# Mutating a minibinder against a DUF3768 domain-containing protein

The target is a DUF3768 domain-containing protein from a Pelagibius species.

Target sequence: MTTTAQTDCGESGTNGATEAMRRVSIIGKQNDRYRSTLNGDAEIKGKIVTTPGIRENGPDFLMAALRAVRDFKEFSSDNDPYNEHEFGSVEVMGIKIFWKIDIYDAAYQYGSSKPADPSQSRRVLTLMLPIEY

Starting binder sequence: QLKLRKFKPSEVQIIGVSFLEGNIFLVIIDLEKKTLSVFILNEKTGERYELTFKKSDDPEESAKKLDKLLKENGASKSIIRRIFSFFRRFFRR

All structures and binding effects here are predicted, not measured, and may be mistaken.

## Mutant 1: K3A/L4M/R48K

The starting binder is our first reference. Its loop residue K3 grazes target Q109, while L4 rests against target K47, Y104, Y108 and V124. On its fourth strand, R48 forms a salt bridge with target D60.

Predicted binding verdict for K3A/L4M/R48K: steady. Neither A3 nor M4 holds a lasting contact, but K48 keeps the bridge, suggesting that lysine can supply the charge too. The reference stays.

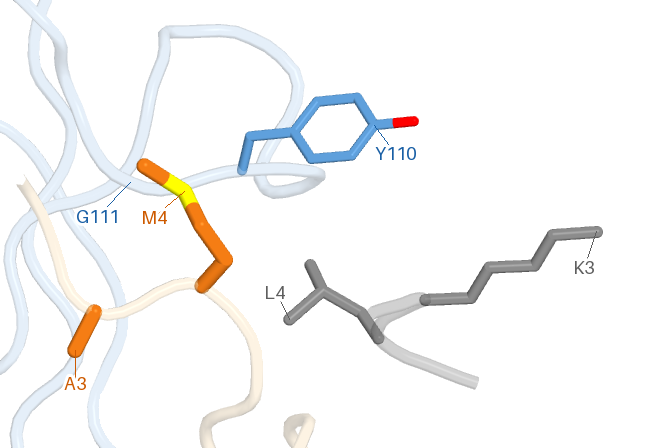
L4M and K3A near target Y110 and G111, with the old binder overlaid on the new pose, old side chains gray, new ones orange and target residues blue. Here and below, any dashes link polar atoms that lie close in one sampled model; the discussion ignores those that don't recur across predictions.

## Mutant 2: L4M/F19I/D30E

Alongside L4, this mutant changes first-strand F19, which lies against target L38, R67 and R70, and second-strand D30, which pairs with target R55.

L4M/F19I/D30E leaves the binder neither more nor less potent in predicted binding. M4 finds target Y110, I19 disengages, and the still acidic E30 keeps its bridge. The binder resettles, and gains such as a bridge from its E43 to target R70 may offset the losses. The reference is unchanged.

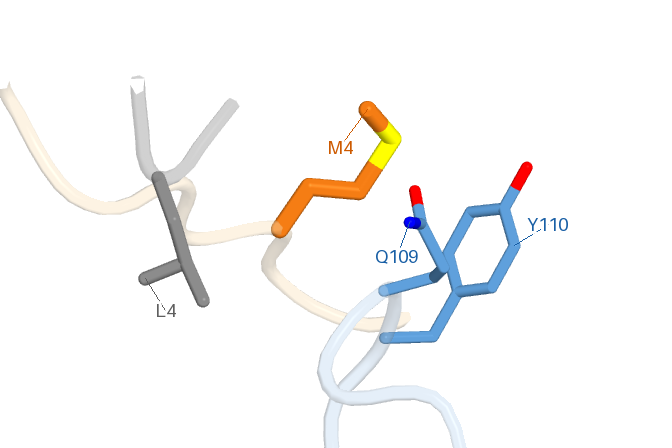
L4M near target Q109 and Y110, with the old binder overlaid on the new pose.

## Mutant 3: I28V

Binder I28, on the second strand, only brushes target L62.

Introduced into the binder, I28V gives a predicted affinity that is conserved. The binder moves, yet valine makes the same glancing contact, so the lost methyl group probably contributes little. We keep the reference.

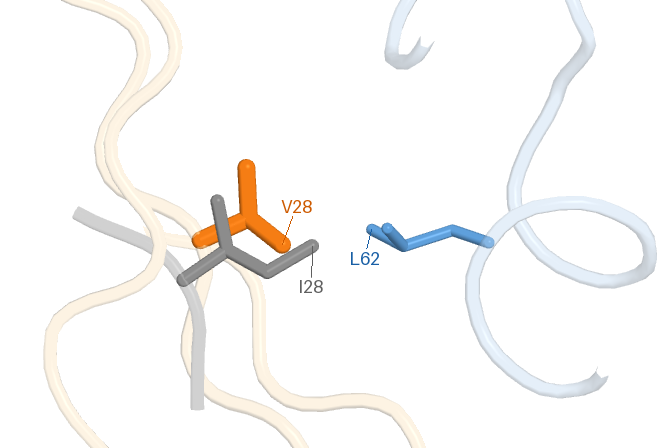
I28V beside target L62.

## Mutant 4: V12M

On the binder's first strand, V12 lightly touches target V49, T50 and R55.

The computed binding verdict for V12M is steady. The longer methionine sits more snugly against target V49 and T50 in an altered pose, but that apparently brings no net benefit, and the reference stands.

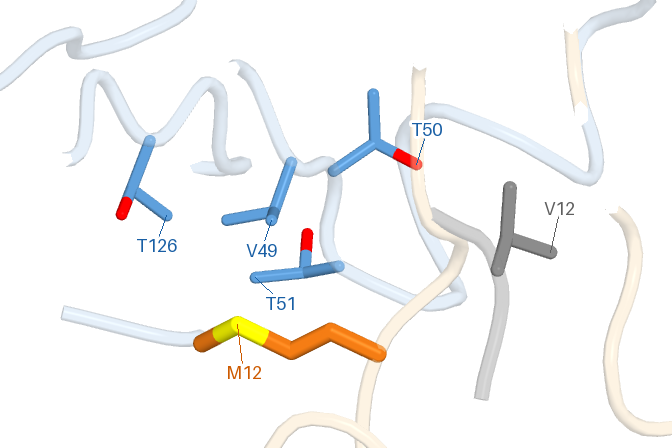
V12M with target V49, T50, T51 and T126, the old binder overlaid on the new pose.

## Mutant 5: R48I

Binder R48 both leans on target D60 and pairs with its charge.

R48I is predicted to render the binder far less potent at binding the target, and is dropped. The complex can no longer be modelled reliably. Since lysine is tolerated here in mutant 1, the likely cause is the loss of positive charge opposite D60.

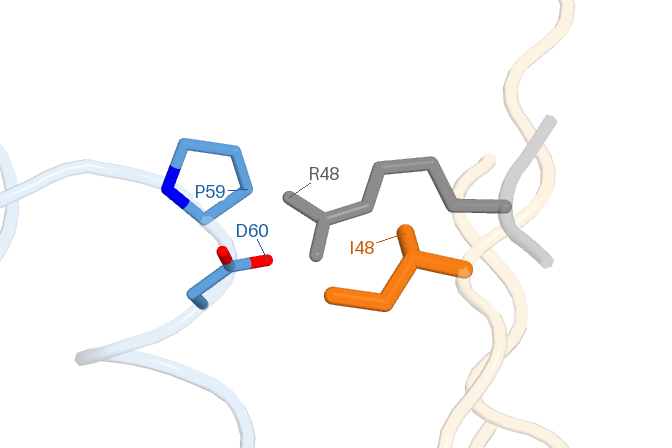
R48I near target P59 and D60.

## Mutant 6: Q1S

Q1, at the binder's N-terminus, has no persistent contact with the target.

With Q1S, the expected affinity is conserved. Serine is equally unengaged, although the binder's placement changes, so this side chain seems to matter little. The reference remains.

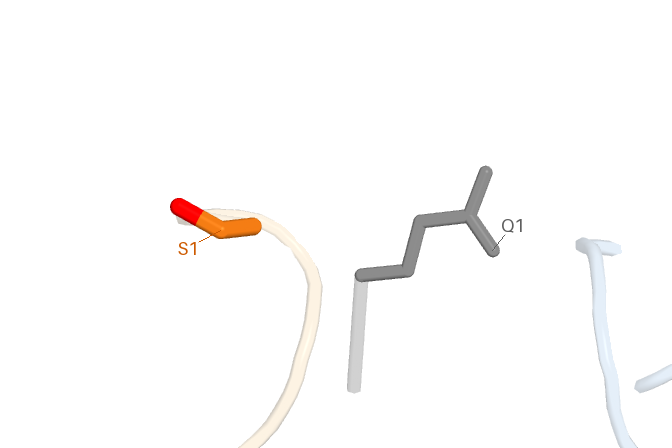
Q1S, with no target residue close enough to draw.

## Mutant 7: R82Q

R82, in the binder's second helix, skims target loop residues N39 and G40.

Predicted binding verdict for R82Q: worsened. The mutant has no dependable docked structure and is set aside. Such light contacts hardly explain the loss, though arginine's reach and charge may suit the loop's backbone carbonyls better than glutamine does.

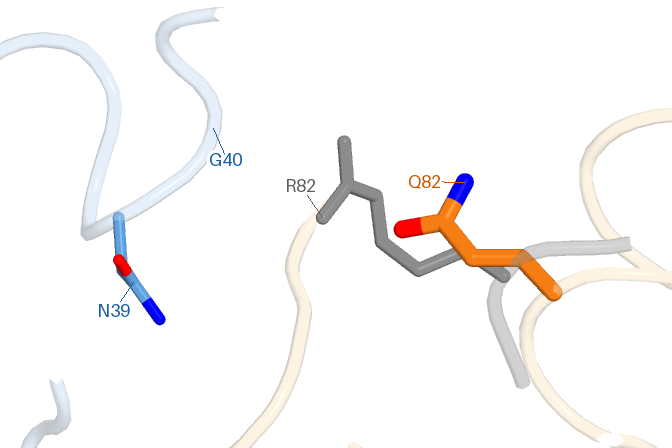
R82Q near target N39 and G40.

## Mutant 8: E11Y/V12L/I24T

Binder loop residue E11 makes no lasting contact, V12 grazes target V49, T50 and R55, and second-strand I24 rests on target M63.

E11Y/V12L/I24T renders the binder more potent in predicted binding and becomes the reference. In a new pose, Y11 spreads over target V49, T50, T51 and P52. L12 forms a backbone-to-backbone hydrogen bond with target T50 and leans on R55. T24 keeps M63 and adds a hydrogen bond to target R67, which isoleucine's side chain cannot make. The binder's N-terminal loop gains contacts too. Aromatic packing, strand pairing and the hydroxyl could all help, and none can be credited alone.

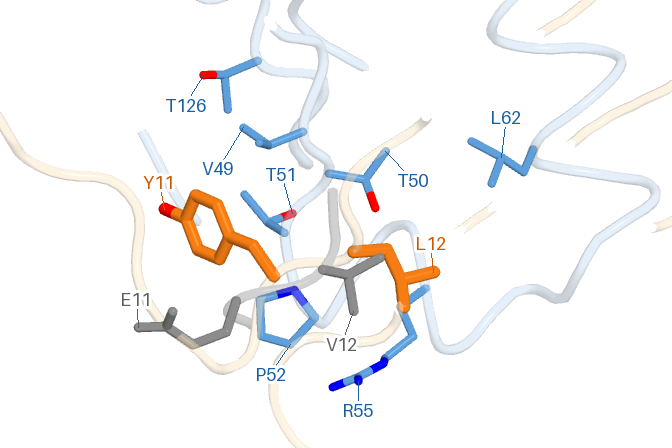
V12L and E11Y with target V49, T50, T51, P52 and R55.

## Mutant 9: L2V

In the binder's N-terminal loop, the backbone of L2 hydrogen-bonds to that of target G111.

Introduced into the binder, L2V gives a modelled affinity that is conserved. Valine makes the same bond, as is reasonable for a contact that uses no side chain. The mutation is not retained.

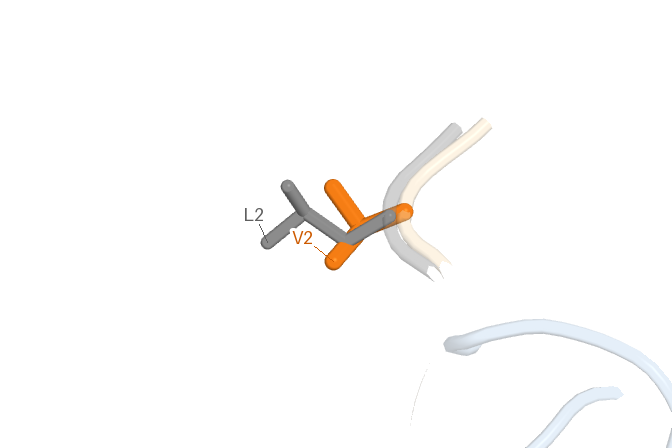
L2V, with no target residue near enough to show.

## Mutant 10: I14V

First-strand I14 pairs its backbone with target I48 and nestles among target I48, T50, L62 and L66.

Predicted binding verdict for I14V: improved, making it the new reference. V14 keeps the backbone bond and its contacts with I48 and L66, while giving up T50 and L62. Binder V17 now also reaches target L66. A smaller side chain that still favors a strand may let this stretch seat more comfortably.

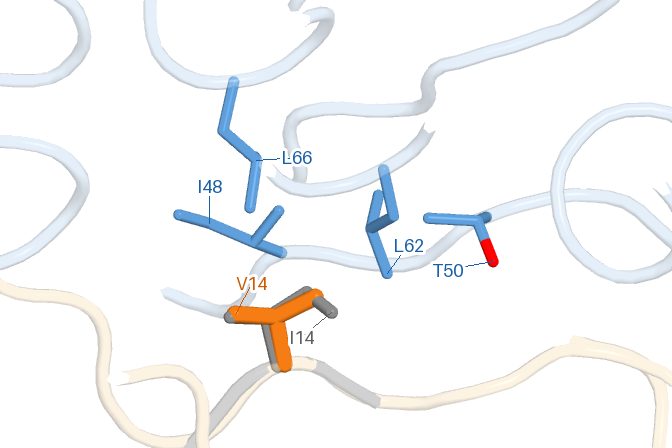
I14V among target I48, T50, L62 and L66.

## Mutant 11: F7M/L26Y/D30Y

Binder loop residue F7 lies against target K47, V49, Y108 and V124. On the second strand, L26 covers target L62 and M63, and D30 bridges to target R55.

F7M/L26Y/D30Y is predicted to render the binder far less potent, and is discarded. No credible bound pose emerges. Y26 may crowd the target helix, and Y30 cannot form a salt bridge, but the three effects cannot be separated.

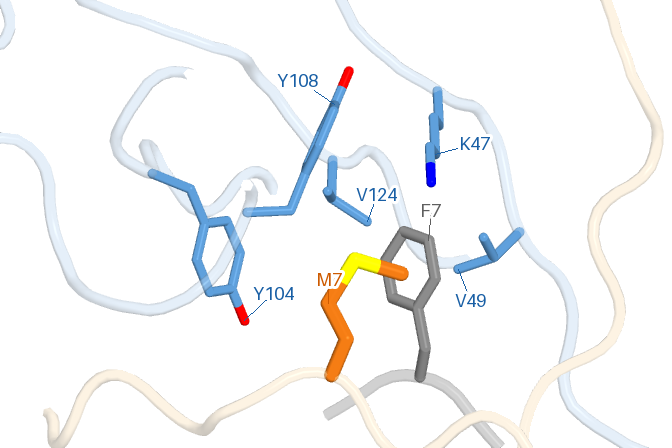
F7M near target K47, V49, Y104, Y108 and V124.

## Mutant 12: S10G

Binder loop residue S10 hydrogen-bonds to target R55 through its backbone.

With S10G, the computed affinity is conserved. Glycine preserves the bond, so the hydroxyl appears dispensable. Binder L4, R5 and F7 each give up contact at no evident cost, hinting that their loop is a weak anchor. The reference holds.

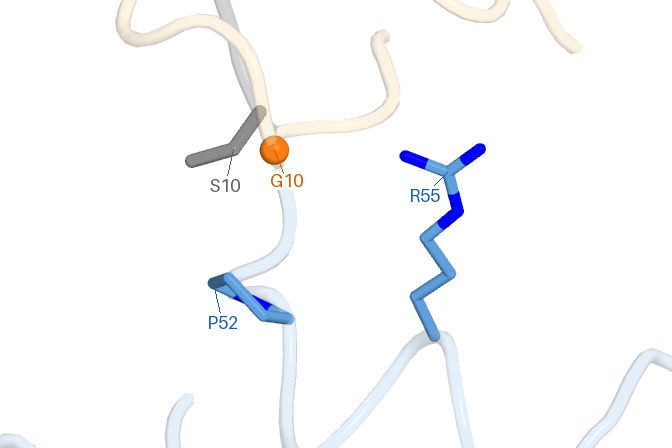
S10G beside target P52 and R55.

## Mutant 13: R48I

This mutation is now made in a reference carrying E11Y/V12L/I14V/I24T, where R48 still lies against target D60 and bridges to it.

Predicted binding verdict for R48I: greatly worsened, so the reference stays. Binder I48 merely brushes D60. Although binder I28 gains target L62, V17 and F19 lose target L66, and L26 loses L62. The bridge plausibly helps hold the binder's sheet against the target helix.

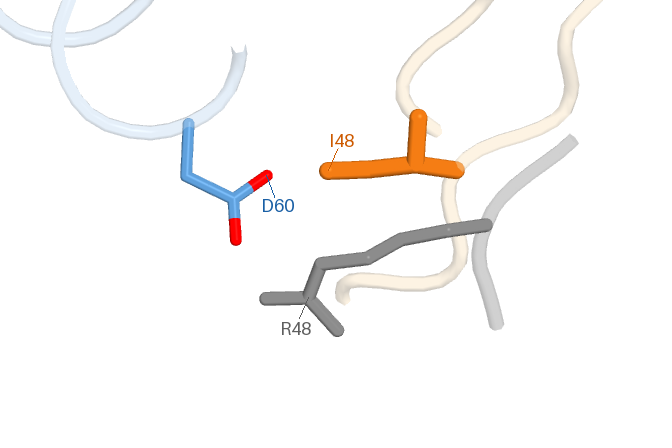
R48I beside target D60.

## Mutant 14: L4R/L12A/L26V

Binder L4 contacts target Y104 and G111. L12 pairs with the backbone of target T50 and leans on R55, while L26 covers target L62 and M63.

L4R/L12A/L26V renders the binder far less potent in predicted binding and is not kept. R4 finds no stable partner, A12 keeps the backbone bond but loses R55, and V26 trades L62 for L66. Binder E32 also loses its bridge to target R55, and V14 its contact with L66. Shortening two interface leucines may loosen the fit, though L4R could contribute.

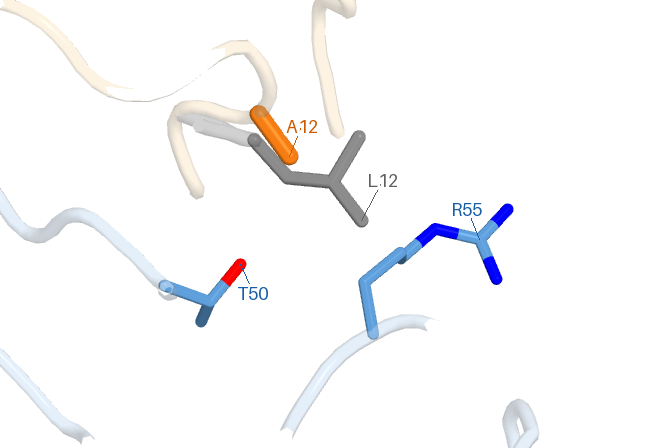
L12A near target T50 and R55.

## Mutant 15: F7D

The ring of binder F7 rests against target K47, V49, Y108 and V124.

Introduced into the binder, F7D gives a predicted affinity that is improved, and this mutant becomes the reference. D7 itself only grazes target K100. The binder repositions: L12 meets target P52, and Q13 gains hydrogen bonds to target T50, including one between backbones. Binder L4 and R5 lose contacts, and Y11 leaves T50. Releasing the loop may free the first strand to pair better, so the benefit is probably indirect.

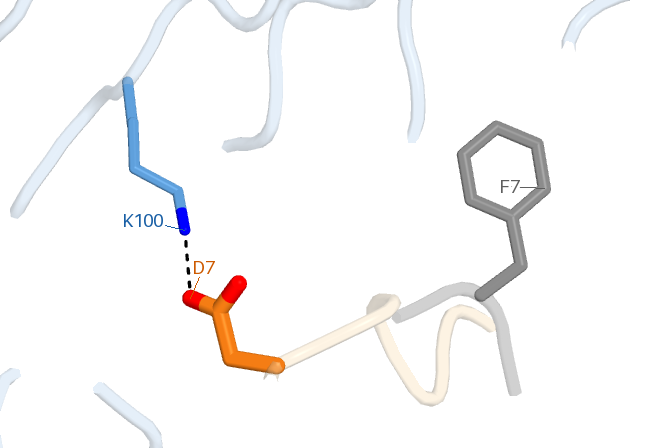
F7D near target K100, with the old binder overlaid on the new pose.

## Mutant 16: K3L/L41K/R48I

Binder K3 brushes target Y110, third-strand L41 sits on target M63, and R48 bridges to target D60.

Predicted binding verdict for K3L/L41K/R48I: steady. L3 grazes target Y104, and binder I48 rests against D60. K41 keeps M63 and takes over the salt bridge to D60, which likely explains why losing arginine is tolerated here. The pose also changes, with binder Q13 losing its bonds to target T50 and V14 pairing with target I48. We keep the reference.

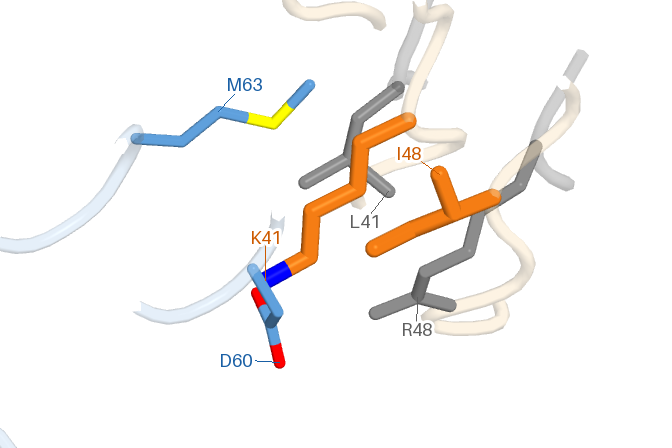
L41K and R48I near target D60 and M63.

## Mutant 17: L41K

Here only L41, which contacts target M63, is changed.

L41K leaves the binder neither more nor less potent in predicted binding. K41 still lies on M63, presumably through its hydrocarbon stem, but forms no bridge, while binder R48 draws closer to target D60. A second positive charge seems redundant, and the reference stands.

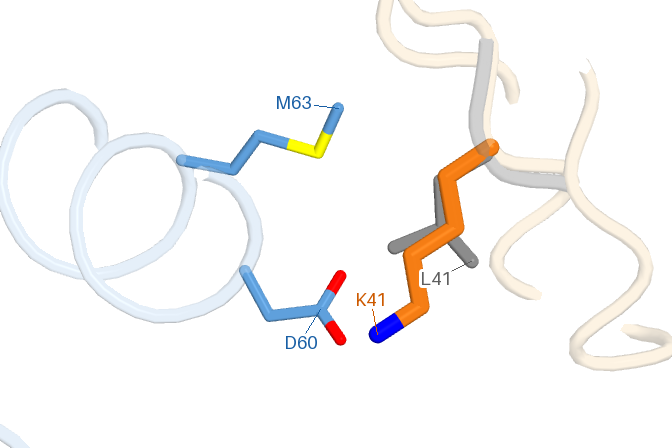
L41K with target D60 and M63.

## Mutant 18: K3L/Q13L/R48I

Binder K3 skims target Y110, and R48 bridges to target D60. First-strand Q13 hydrogen-bonds to target T50 and leans on R55.

With K3L/Q13L/R48I, the expected affinity is severely compromised, and the mutant is dropped. In a rearranged pose, L3 is unengaged, L13 moves to target K47, and binder I48 meets target M63. Unlike in mutant 16, no lysine replaces the bridge to D60. That is a likely cause, although Q13L may add to the loss.

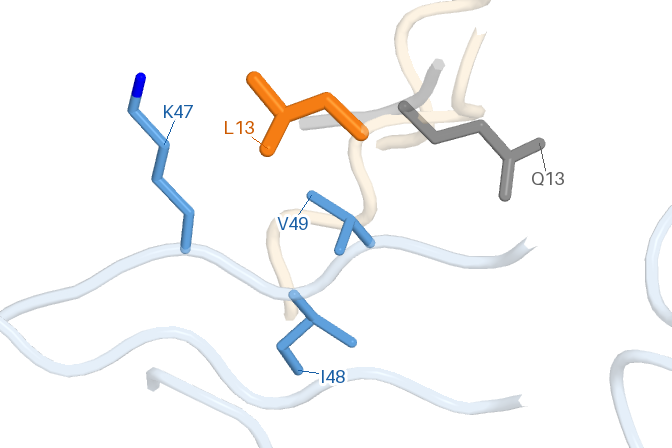
Q13L near target K47, I48 and V49, with the old binder overlaid on the new pose.

## The final design and what the target favors

The best design is mutant 15, carrying F7D/E11Y/V12L/I14V/I24T. It is predicted to bind far better than the start, with a confidently modelled interface.

Final binder sequence: QLKLRKDKPSYLQVIGVSFLEGNTFLVIIDLEKKTLSVFILNEKTGERYELTFKKSDDPEESAKKLDKLLKENGASKSIIRRIFSFFRRFFRR

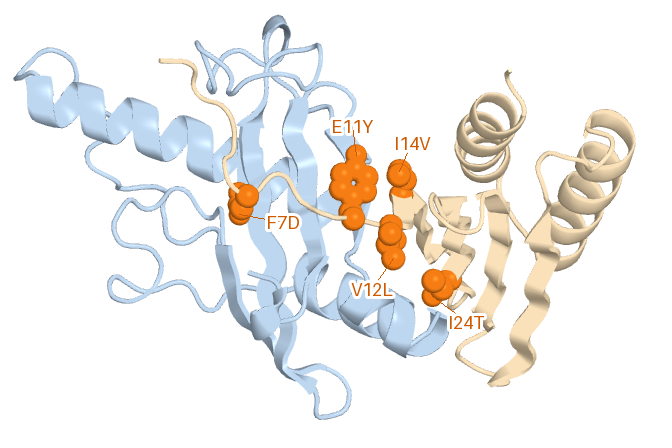
The final complex, with the target pale blue, the binder pale orange and side chains that differ from the start as orange spheres.

The predictions favor a binder strand that pairs with the target's strand edge: L12 and Q13 bond to the backbone of target T50, and I15 to that of target I48. Nearby, the favored design has aromatic Y11 on target V49, valine at 14, and aspartate in place of phenylalanine at 7.

Binder I15, V17, F19, L26, I28, F39 and L41 provide nonpolar cover for target L38, P59, L62, M63 and L66. Polar partners surround them: acidic D30 and E32 for target R55, T24 and E43 for target R67, and R82 for the backbone of target L38 and N39.

The clearest predicted need is a positive charge opposite target D60, from arginine or lysine at binder position 48, or lysine at 41. Avoid leaving D60 unpaired or replacing R82 with glutamine. Be cautious about resizing L26, shrinking L12 or removing the acid at 30, although those changes lower predicted binding only as tested in combinations.